# Side-chain changes in an antibody Fv directed at a bacterial cupin domain

The site on this bacterial Cupin type-2 domain-containing protein poses a mixed chemical problem. A binder must accommodate a short acidic helix, a neighboring loop bearing arginine and prolines, and strands that expose both nonpolar side chains and backbone hydrogen-bonding groups. All structures and binding outcomes here are computed, and none has experimental support.

Target sequence: MKITHPGDLTSRRPPEDYFTGTVWLDPVIEAPAPARLQVARVSFEPGARTAWHTHPLGQTLYILSGCGLIQCEGDRVRTMKPGDVVWIPPGEKHWHGASPTTGMVHLAMQEMQNGVAAEWLEKVTDAQYAGRDG

Starting Fv: VH: EVQLVQSGAEVKKPGESLRISCKGSGYSFTSLEISWVRQMPGKGLEWMGRIYTMFGSVNYSPSFQGHVTLSADKSISTAYLQWSSLKASDTAIYYCAREDEDDYYYLDSWGQGTLVTVSS VL: DIQMTQSPSSLSASVGDRVTITCRASQSISDKLNWYQQKPGKAPKLLIYAADKLQSGVPSRFSGRLSGTDFTLTISSLQPEDFATYYCQQSEDLRITFGQGTKVEIK

Co-folded model of the target and the binder:
């Protein structure tokens, strides 16, 4: 059994390729083989969000604090609140982030497949983020 | 010394699958992204996509999305480029290259290239 | 998408000549342009990053300059080992796009 305290983890800025605005990633766990679990705690400042992306084996989000936004391709923007559990199926194109006025923190839980947990696509425009162009 | 060592040349037929490799050494392999670049015979350089092995993140050029698959095994510091079904038009030299630590995304170290020949 | 127009496509010059290669971006890319040299049968090699910064180990006869959306690579005194194809590469939109290349032939 291993207990890792938050002070023993280094917060990281993710590559700008995959995010708009200020985001911090805290690696929580990368399970040793044969397990494939990857967990990160992700903090979004107001207005910050991911690019559009997919997960080869899906993703689970658990909302820890603040007000989040999420959208699957072809659907409307939806809110996420603390305690919400969000399941995103394999191959489903989506984005998520904080609301315009309130930051958001969530756990992201996904499995690696051949060294890949996510495929990143185009950035989310301000119009898409606001819900005007879908 | 930073080195990217690629797997050897391949001669294949259309419809066959193939995975070529790029092994990094001399730096923390997961700290920087690996890009793949195609050079068709007599042509210029074409960026295919990148992989960030620390988070398992991939990003494809629109021209290559759905045509190739990037993957990695970070336990052996190796990135892969794969085709499920090769075409004759896939005949080219394929380079892996390491991206910079800064926002300029320059490719500061290159593998030696892997020649892939696809013919009947 | 950002288009990179590189010119000329080829040139011939004598040892000692001053050679200038130009890349034009279709929109502003700030200083996010890099230059590479590729000799026949070899992998490309980074020469200049951030428009005008010389990579370690690159001879001082190579220099870069930007003016608006025009970027130039200059070889102040061409040497026999400078026979190669040169590529510019932009990264402003987080994708990597190369110019079509300039082949430099030594007379």
């Amino acid at each position: 059994m291993k207990i890792t305290h938050p002070g023993d983890l280094t917060s990281r800025r993710p590559p700008e390729d995959y995010f708009t605005g200020t985001v911090w990633l805290d690696p929580v766990i990368e399970a040793p083989a044969p397990a494939r679990l990857q967990v990160a705690r992700v903090s979004f400042e107001p207005g910050a969000r991911t690019a559009w992306h997919t997960h080869p084996l899906g993703q689970t989000l658990y909302i820890l604090s603040g007000c989040g936004l999420i959208q699957c391709e072809g659907d409307r923007v939806r809110t996420m609140k603390p305690g919400d559990v969000v399941w995103i199926p394999p191959g489903e194109k989506h984005w998520h982030g904080a609301s315009p006025t309130t930051g958001m923190v969530h756990l992201a839980m996904q499995e690696m497949q051949n060294g890949v947990a996510a495929e990143w696509l185009e950035k989310v425009t301000d119009a898409q983020y606001a819900g005007r162009d879908g | 010394e930073v080195q990217l060592v690629q797997s050897g040349a391949e001669v294949k037929k259309p419809g066959e699958s193939l995975r070529i490799s790029c092994k990094g050494s001399g730096y923390s392999f997961t700290s920087l992204e690996i890009s793949w670049v195609r050079q068709m015979p007599g042509k210029g350089l074409e960026w295919m996509g990148r992989i960030y092995t620390m988070f398992g993140s991939v990003n494809y050029s629109p021209s290559f999305q759905g045509h190739v698959t990037l993957s990695a095994d970070k336990s052996i510091s190796t990135a892969y480029l794969q085709w499920s079904s090769l075409k004759a038009s896939d005949t080219a030299i394929y380079y892996c290259a390491r991206e910079d630590e800064d926002d300029y995304y320059y490719l500061d170290s290159w593998g030696q290239g892997t020649l892939v020949t696809v013919s009947s | 998408d950002i288009q990179m127009t590189q010119s000329p496509s080829s040139l011939s010059a004598s040892v000692g000549d001053r050679v200038t290669i130009t890349c034009r971006a279709s929109q502003s890319i700030s200083d996010k342009l890099n230059w590479y040299q590729q000799k026949p049968g070899k992998a490309p090699k980074l020469l200049i990053y951030a428009a005008d910064k010389l990579q370690s180990g690159v001879p001082s006869r190579f220099s870069g300059r930007l003016s608006g959306t025009d970027f130039t690579l200059t070889i102040s005194s061409l040497q026999p080992e400078d026979f190669a194809t040169y590529y510019c590469q932009q990264s402003e939109d987080l994708r990597i796009t190369f110019g079509q290349g300039t082949k430099v032939e030594i007379k």

Numbering is sequential along each chain and follows no antibody scheme. Binder residues are labeled VH or VL. Each design is compared with the working design, the best one up to that point.

## VH E33->T/G56->V/S57->R

VH E33 hydrogen-bonds to target Y18, close to the like-charged D17. VH G56 pairs its backbone with target A117 and A118, while VH S57 rests against Y18 and hydrogen-bonds to W120. In the model, the three changes appear to leave the binder far worse at binding the target.

No reliable complex emerges. Larger side chains may crowd the backbone pairing, but no single change can be blamed.

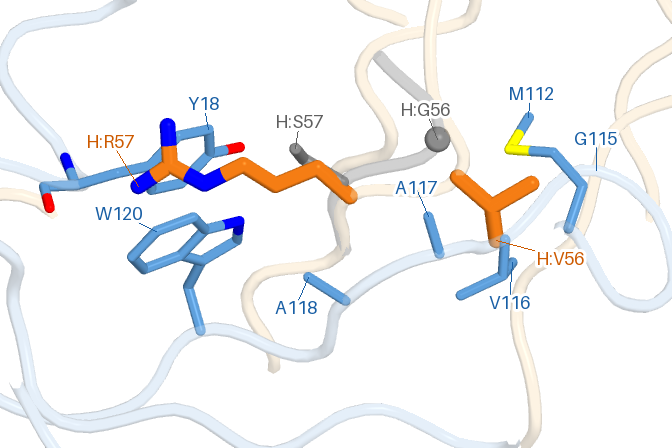
VH S57->R and G56->V are overlaid on the earlier pose near target Y18, A117, A118 and W120, with old side chains gray, new ones orange and target residues blue. In every panel, a dashed line is a polar contact in that particular model; the text counts only contacts that most of the models share.

## VH I51->V/Y52->N/M54->R

VH I51 grazes target G115 and V116, VH Y52 lies against P15, and VH M54 against R12. The variant shows much poorer predicted binding.

Its placement on the target is uncertain. Losing a ring beside proline and bringing arginine toward arginine are both plausible costs, which this design cannot separate.

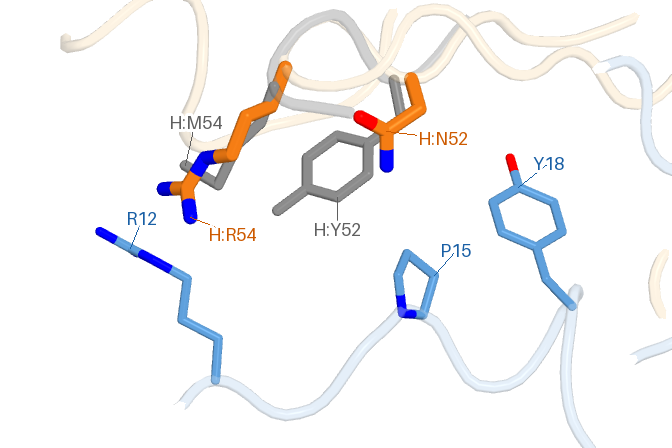
VH M54->R and Y52->N are overlaid on the earlier pose beside target R12, P15 and Y18.

## VH G56->I

VH G56 meets target A117 and A118 through backbone hydrogen bonds. With isoleucine here, modelled binding deteriorates sharply.

The model finds no dependable binding mode. A branched side chain probably lacks room, or disfavors the backbone shape that the pairing requires.

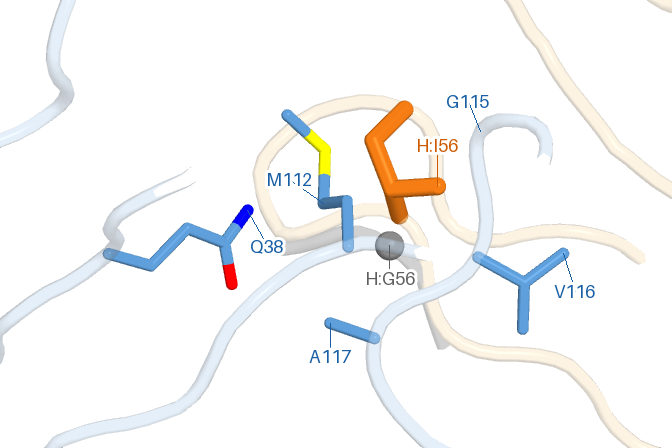
VH G56->I is shown with target Q38, M112 and G115 to A117.

## VH V58->R

VH V58 sits against target V116 and E119 and pairs its backbone with A118 and W120. Relative to the working design, the variant is predicted to bind far worse.

No convincing pose remains. Although arginine could complement target E119, the position may need a compact side chain to keep the two backbones together.

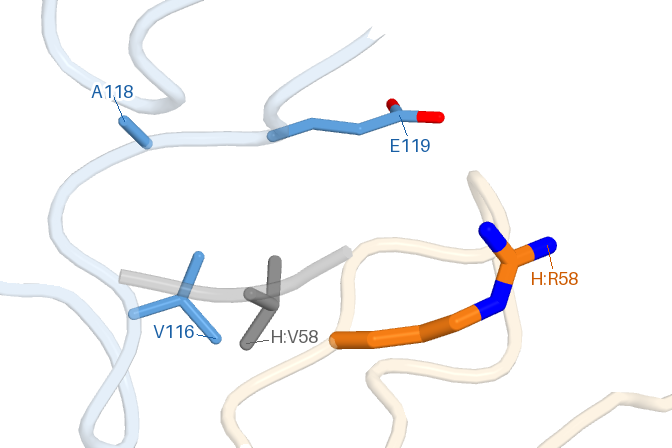
VH V58->R is shown with target V116, A118 and E119.

## VH Y52->W

The ring of VH Y52 contacts target P15. With tryptophan in its place, predicted binding moves steeply upward.

The indole reaches target R12, P14, P15, Y18 and L25. VH E33 also settles against P15 and Y18, and VH R50 against D17, although VH F55 leaves P15. The broader ring probably fills this largely nonpolar patch more completely. This becomes the working design.

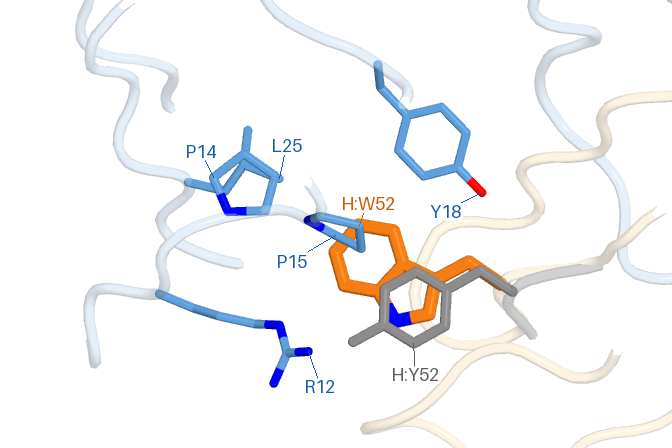
VH Y52->W is shown with target R12, P14, P15, Y18 and L25.

## VH G56->S

VH G56 still pairs with the backbone of target A117 and A118. In the model, serine appears to leave the binder far worse at binding.

Again the complex cannot be placed reliably. Since even a small side chain is costly, the position likely depends on glycine's minimal size or conformational freedom.

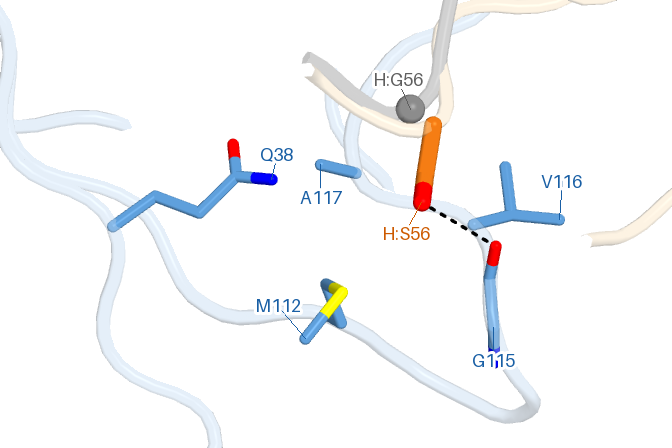
VH G56->S is shown with target Q38, M112 and G115 to A117.

## VH R50->L/F55->W/V58->I

VH R50 forms a salt bridge with target D17, VH F55 covers L25 and P27 and bonds through its backbone to Q38, and VH V58 lies along V116 and E119. The variant shows much poorer predicted binding.

VH L50 only brushes target Y18. VH W55 adds packing with Q38 and A40, and VH I58 keeps valine's contacts. The lost salt bridge is a reasonable suspect, though the other changes may contribute.

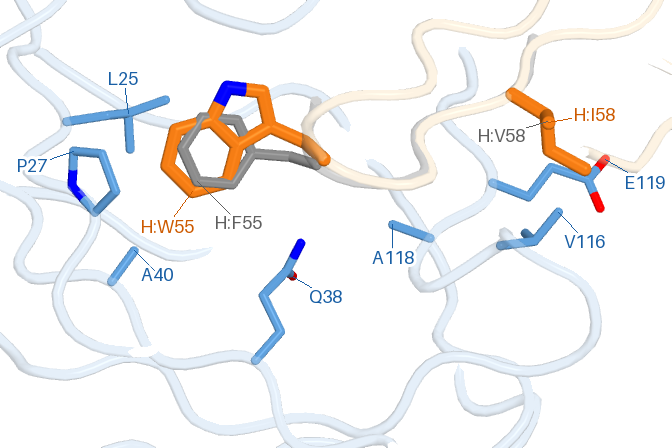
VH F55->W and V58->I are shown with target L25, P27, Q38, A40, V116 and E119.

## VH S31->D/W52->Y/S57->A

The VH S31 backbone hydrogen-bonds to target R12, VH W52 spans the patch around P15, and VH S57 contacts Y18 and hydrogen-bonds to W120. For this variant, modelled binding deteriorates.

VH D31 scarcely reaches target R12, VH Y52 retains only P15 and Y18, and VH A57 keeps its packing without the hydrogen bond. Given the earlier single change at VH 52, the smaller ring probably explains at least part of the decline.

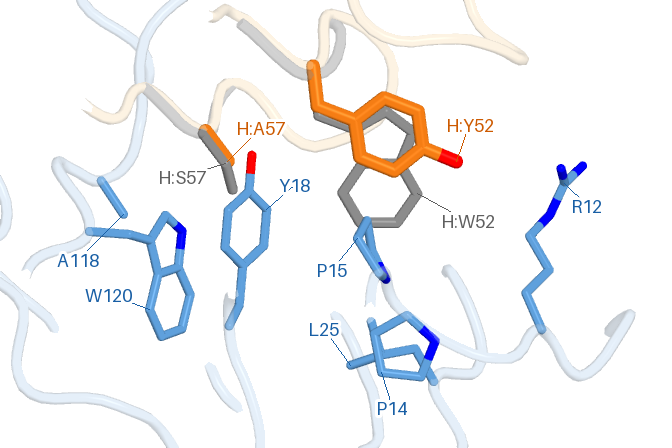
VH W52->Y and S57->A are shown with target R12, P14, P15, Y18, L25 and W120.

## VH Y105->K

VH Y105 leans on target D17 and hydrogen-bonds to the backbone of E16 and D17. Relative to the working design, the lysine variant is predicted to bind better.

VH K105 replaces these contacts with a salt bridge to target D17. A positive charge plausibly suits this acidic helix, particularly with the binder's own carboxylates nearby. The change is carried forward.

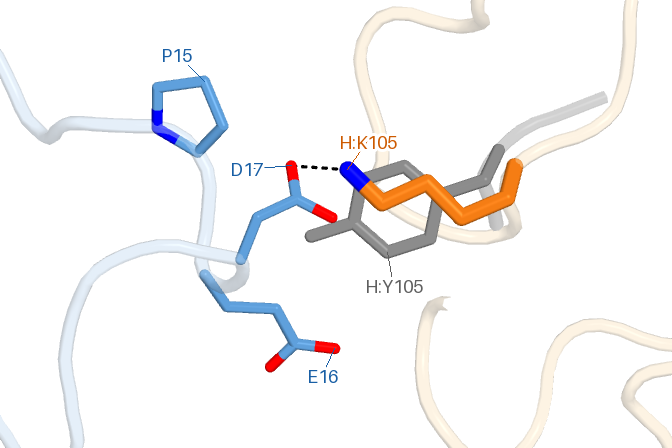
VH Y105->K is shown with target P15, E16 and D17.

## VH S31->D/M54->L/F55->M

VH S31 and M54 both meet target R12, while VH F55 lies over L25, P27 and A40. With all three replaced, the predicted direction of binding is upward.

This time VH D31 forms a salt bridge with target R12, and VH L54 preserves the packing there. VH M55 contacts L25, Q38 and A40, with a backbone hydrogen bond to Q38. A salt bridge from VL K32 to target E16 disappears. Charge pairing at R12 and methionine's flexibility may both help, but neither is isolated. All three changes enter the working design.

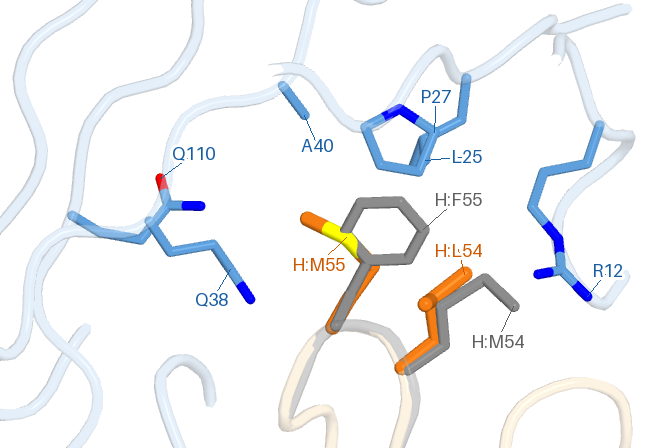
VH F55->M and M54->L are shown with target R12, L25, P27, Q38 and A40.

## VH M55->F/V58->L/K105->Y

VH M55 contacts target L25, Q38 and A40, VH V58 adjoins V116 and E119, and VH K105 pairs with D17. In the model, these changes appear to leave the binder far worse at binding.

VH F55 adds target P27 but lacks the hydrogen bond to Q38, VH L58 keeps valine's contacts, and VH Y105 gives up the salt bridge. Undoing the lysine probably accounts for some of the loss, and the rest cannot be assigned.

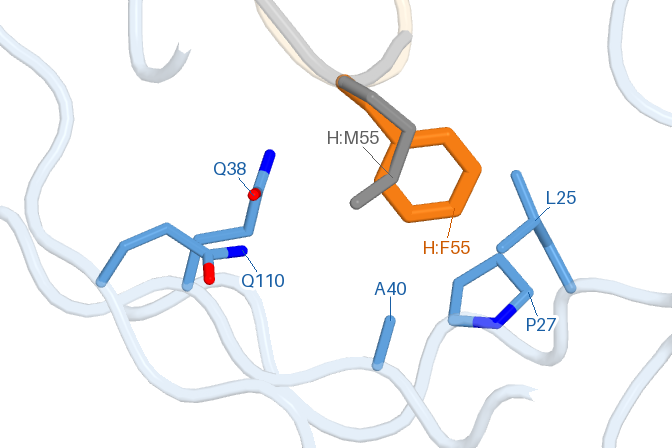
VH M55->F is shown with target L25, P27, Q38, A40 and Q110.

## VH S57->G

VH S57 nestles against target Y18 and W120 and hydrogen-bonds to the latter. The glycine variant shows poorer predicted binding.

VH G57 makes only glancing contact with target A118 and W120. VH W52 gains F19 and W120, apparently too little to replace serine's packing and hydrogen bond.

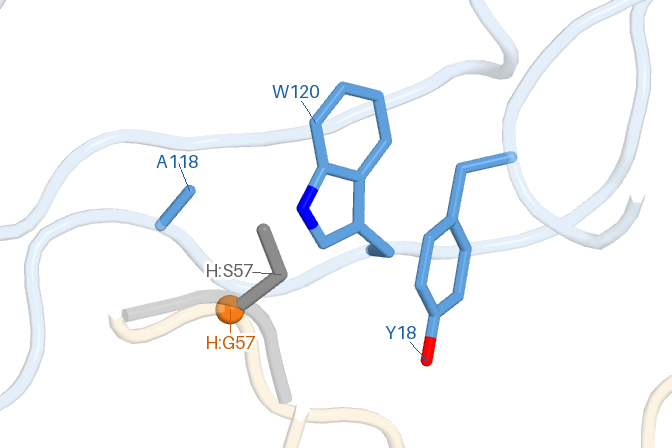
VH S57->G is shown with target Y18, A118 and W120.

## VH E33->D

VH E33 contacts target P15 and hydrogen-bonds to Y18, near D17. With aspartate, modelled binding deteriorates.

VH D33 keeps the same partners, so the contacts do not explain the result. The shorter side chain may simply reach them with poorer geometry.

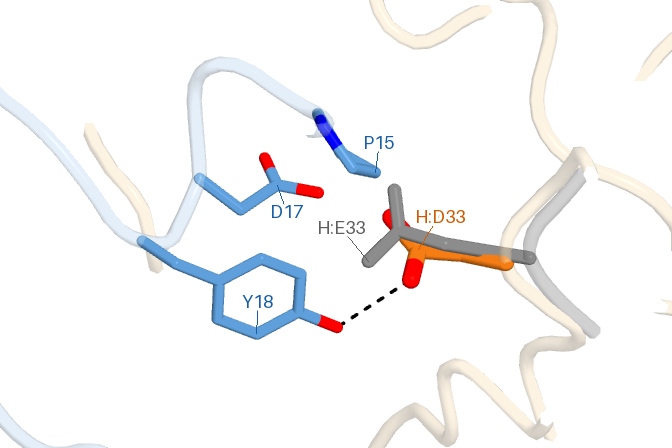
VH E33->D is shown with target P15, D17 and Y18.

## VH D100->N

VH D100 has no persistent contact with the target. Relative to the working design, the variant is predicted to bind about the same.

VH N100 also stays clear, so its charge probably matters little. The change is not kept.

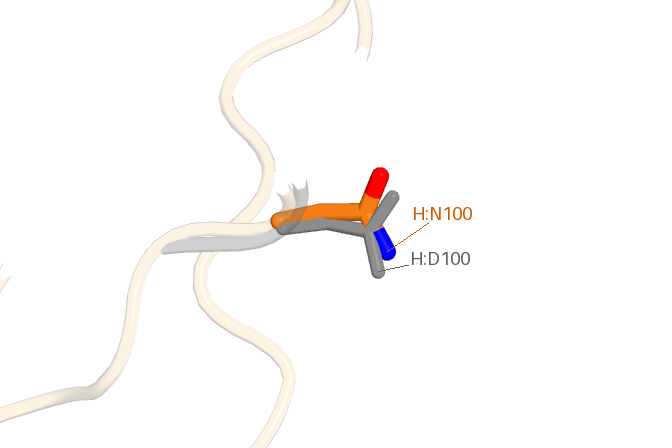
VH D100->N is shown with no target residue close enough to be drawn.

## VL K32->R

In the working design, VL K32 makes no steady target contact. With arginine, predicted binding shows no clear movement in either direction.

VL R32 forms a salt bridge with target E16, but VH D103 also approaches the like-charged D17, and the effects may offset each other. Lysine stays.

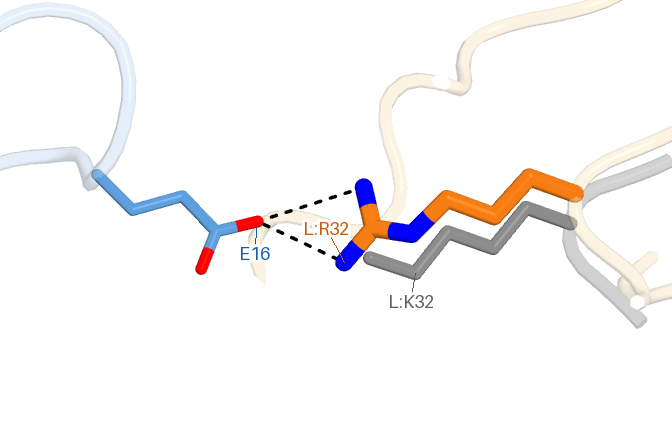
VL K32->R is shown with target E16.

## VH E33->D/G56->S and VL E92->A

VH E33 contacts target P15 and Y18, VH G56 pairs with A117 and A118, and VL E92 has no regular partner on the target. In the model, the combination appears to leave the binder far worse at binding.

VH S56 keeps the backbone bond to target A117 but loses A118. VH D33 retains its hydrogen bond without its packing, and VL A92 remains out of contact. Both VH changes were unfavorable alone, which likely explains the result.

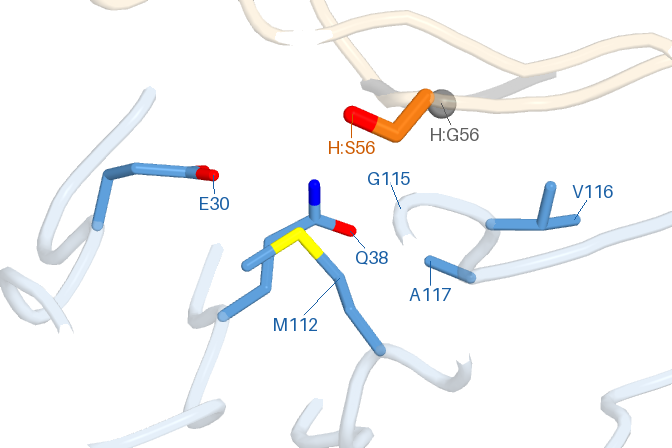
VH G56->S is shown with target E30, Q38, M112 and G115 to A117.

## VL L94->Y

VL L94 touches target D17, E122 and K123. The tyrosine variant shows essentially unchanged predicted binding.

VL Y94 trades target K123 for L121, which suggests a tolerant position. Leucine is retained.

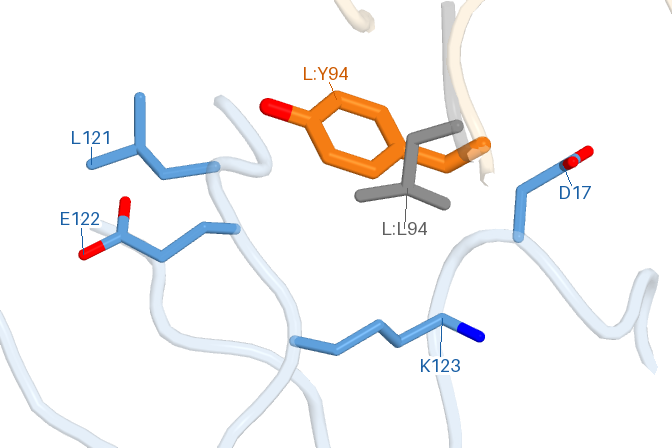
VL L94->Y is shown with target D17, L121, E122 and K123.

## The final design

The best design overall carries VH S31->D/Y52->W/M54->L/F55->M/Y105->K, with VL unchanged. It is predicted to bind far better than the starting Fv, through a confidently modelled interface.

Final Fv: VH: EVQLVQSGAEVKKPGESLRISCKGSGYSFTDLEISWVRQMPGKGLEWMGRIWTLMGSVNYSPSFQGHVTLSADKSISTAYLQWSSLKASDTAIYYCAREDEDDYKYLDSWGQGTLVTVSS VL: DIQMTQSPSSLSASVGDRVTITCRASQSISDKLNWYQQKPGKAPKLLIYAADKLQSGVPSRFSGRLSGTDFTLTISSLQPEDFATYYCQQSEDLRITFGQGTKVEIK

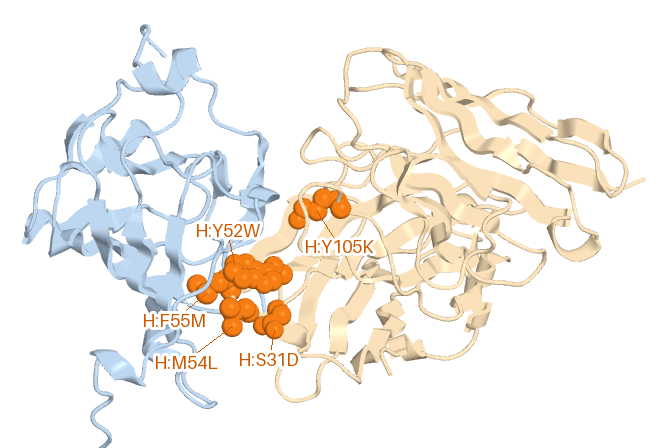
The whole final complex is shown with the target pale blue, the binder pale orange and side chains that differ from the start as orange spheres.

## What the target asks of a binder

The predictions favor an interface built on CDR-H2, whose backbone pairs with target A117, A118 and W120. This segment does best with glycine at VH 56, serine at VH 57 and valine at VH 58. Beside it, the patch formed by target P14, P15, Y18 and L25 favors the broad ring of tryptophan at VH 52.

Around this core, the predictions favor complementary charge, with VH K105 and R50 facing target D17. Aspartate at VH 31 opposite target R12, together with the nonpolar VH L54 and M55, is supported only as a group. The changes tried at VH 100, VL 32 and VL 94 make little computed difference.

The changes to avoid are adding a side chain at VH 56, placing arginine at VH 58, shrinking VH W52, stripping VH S57 to glycine and shortening VH E33. Removing a positive charge beside target D17 also looks unfavorable, as do larger nonpolar residues at VH 58, although both are seen only alongside other changes.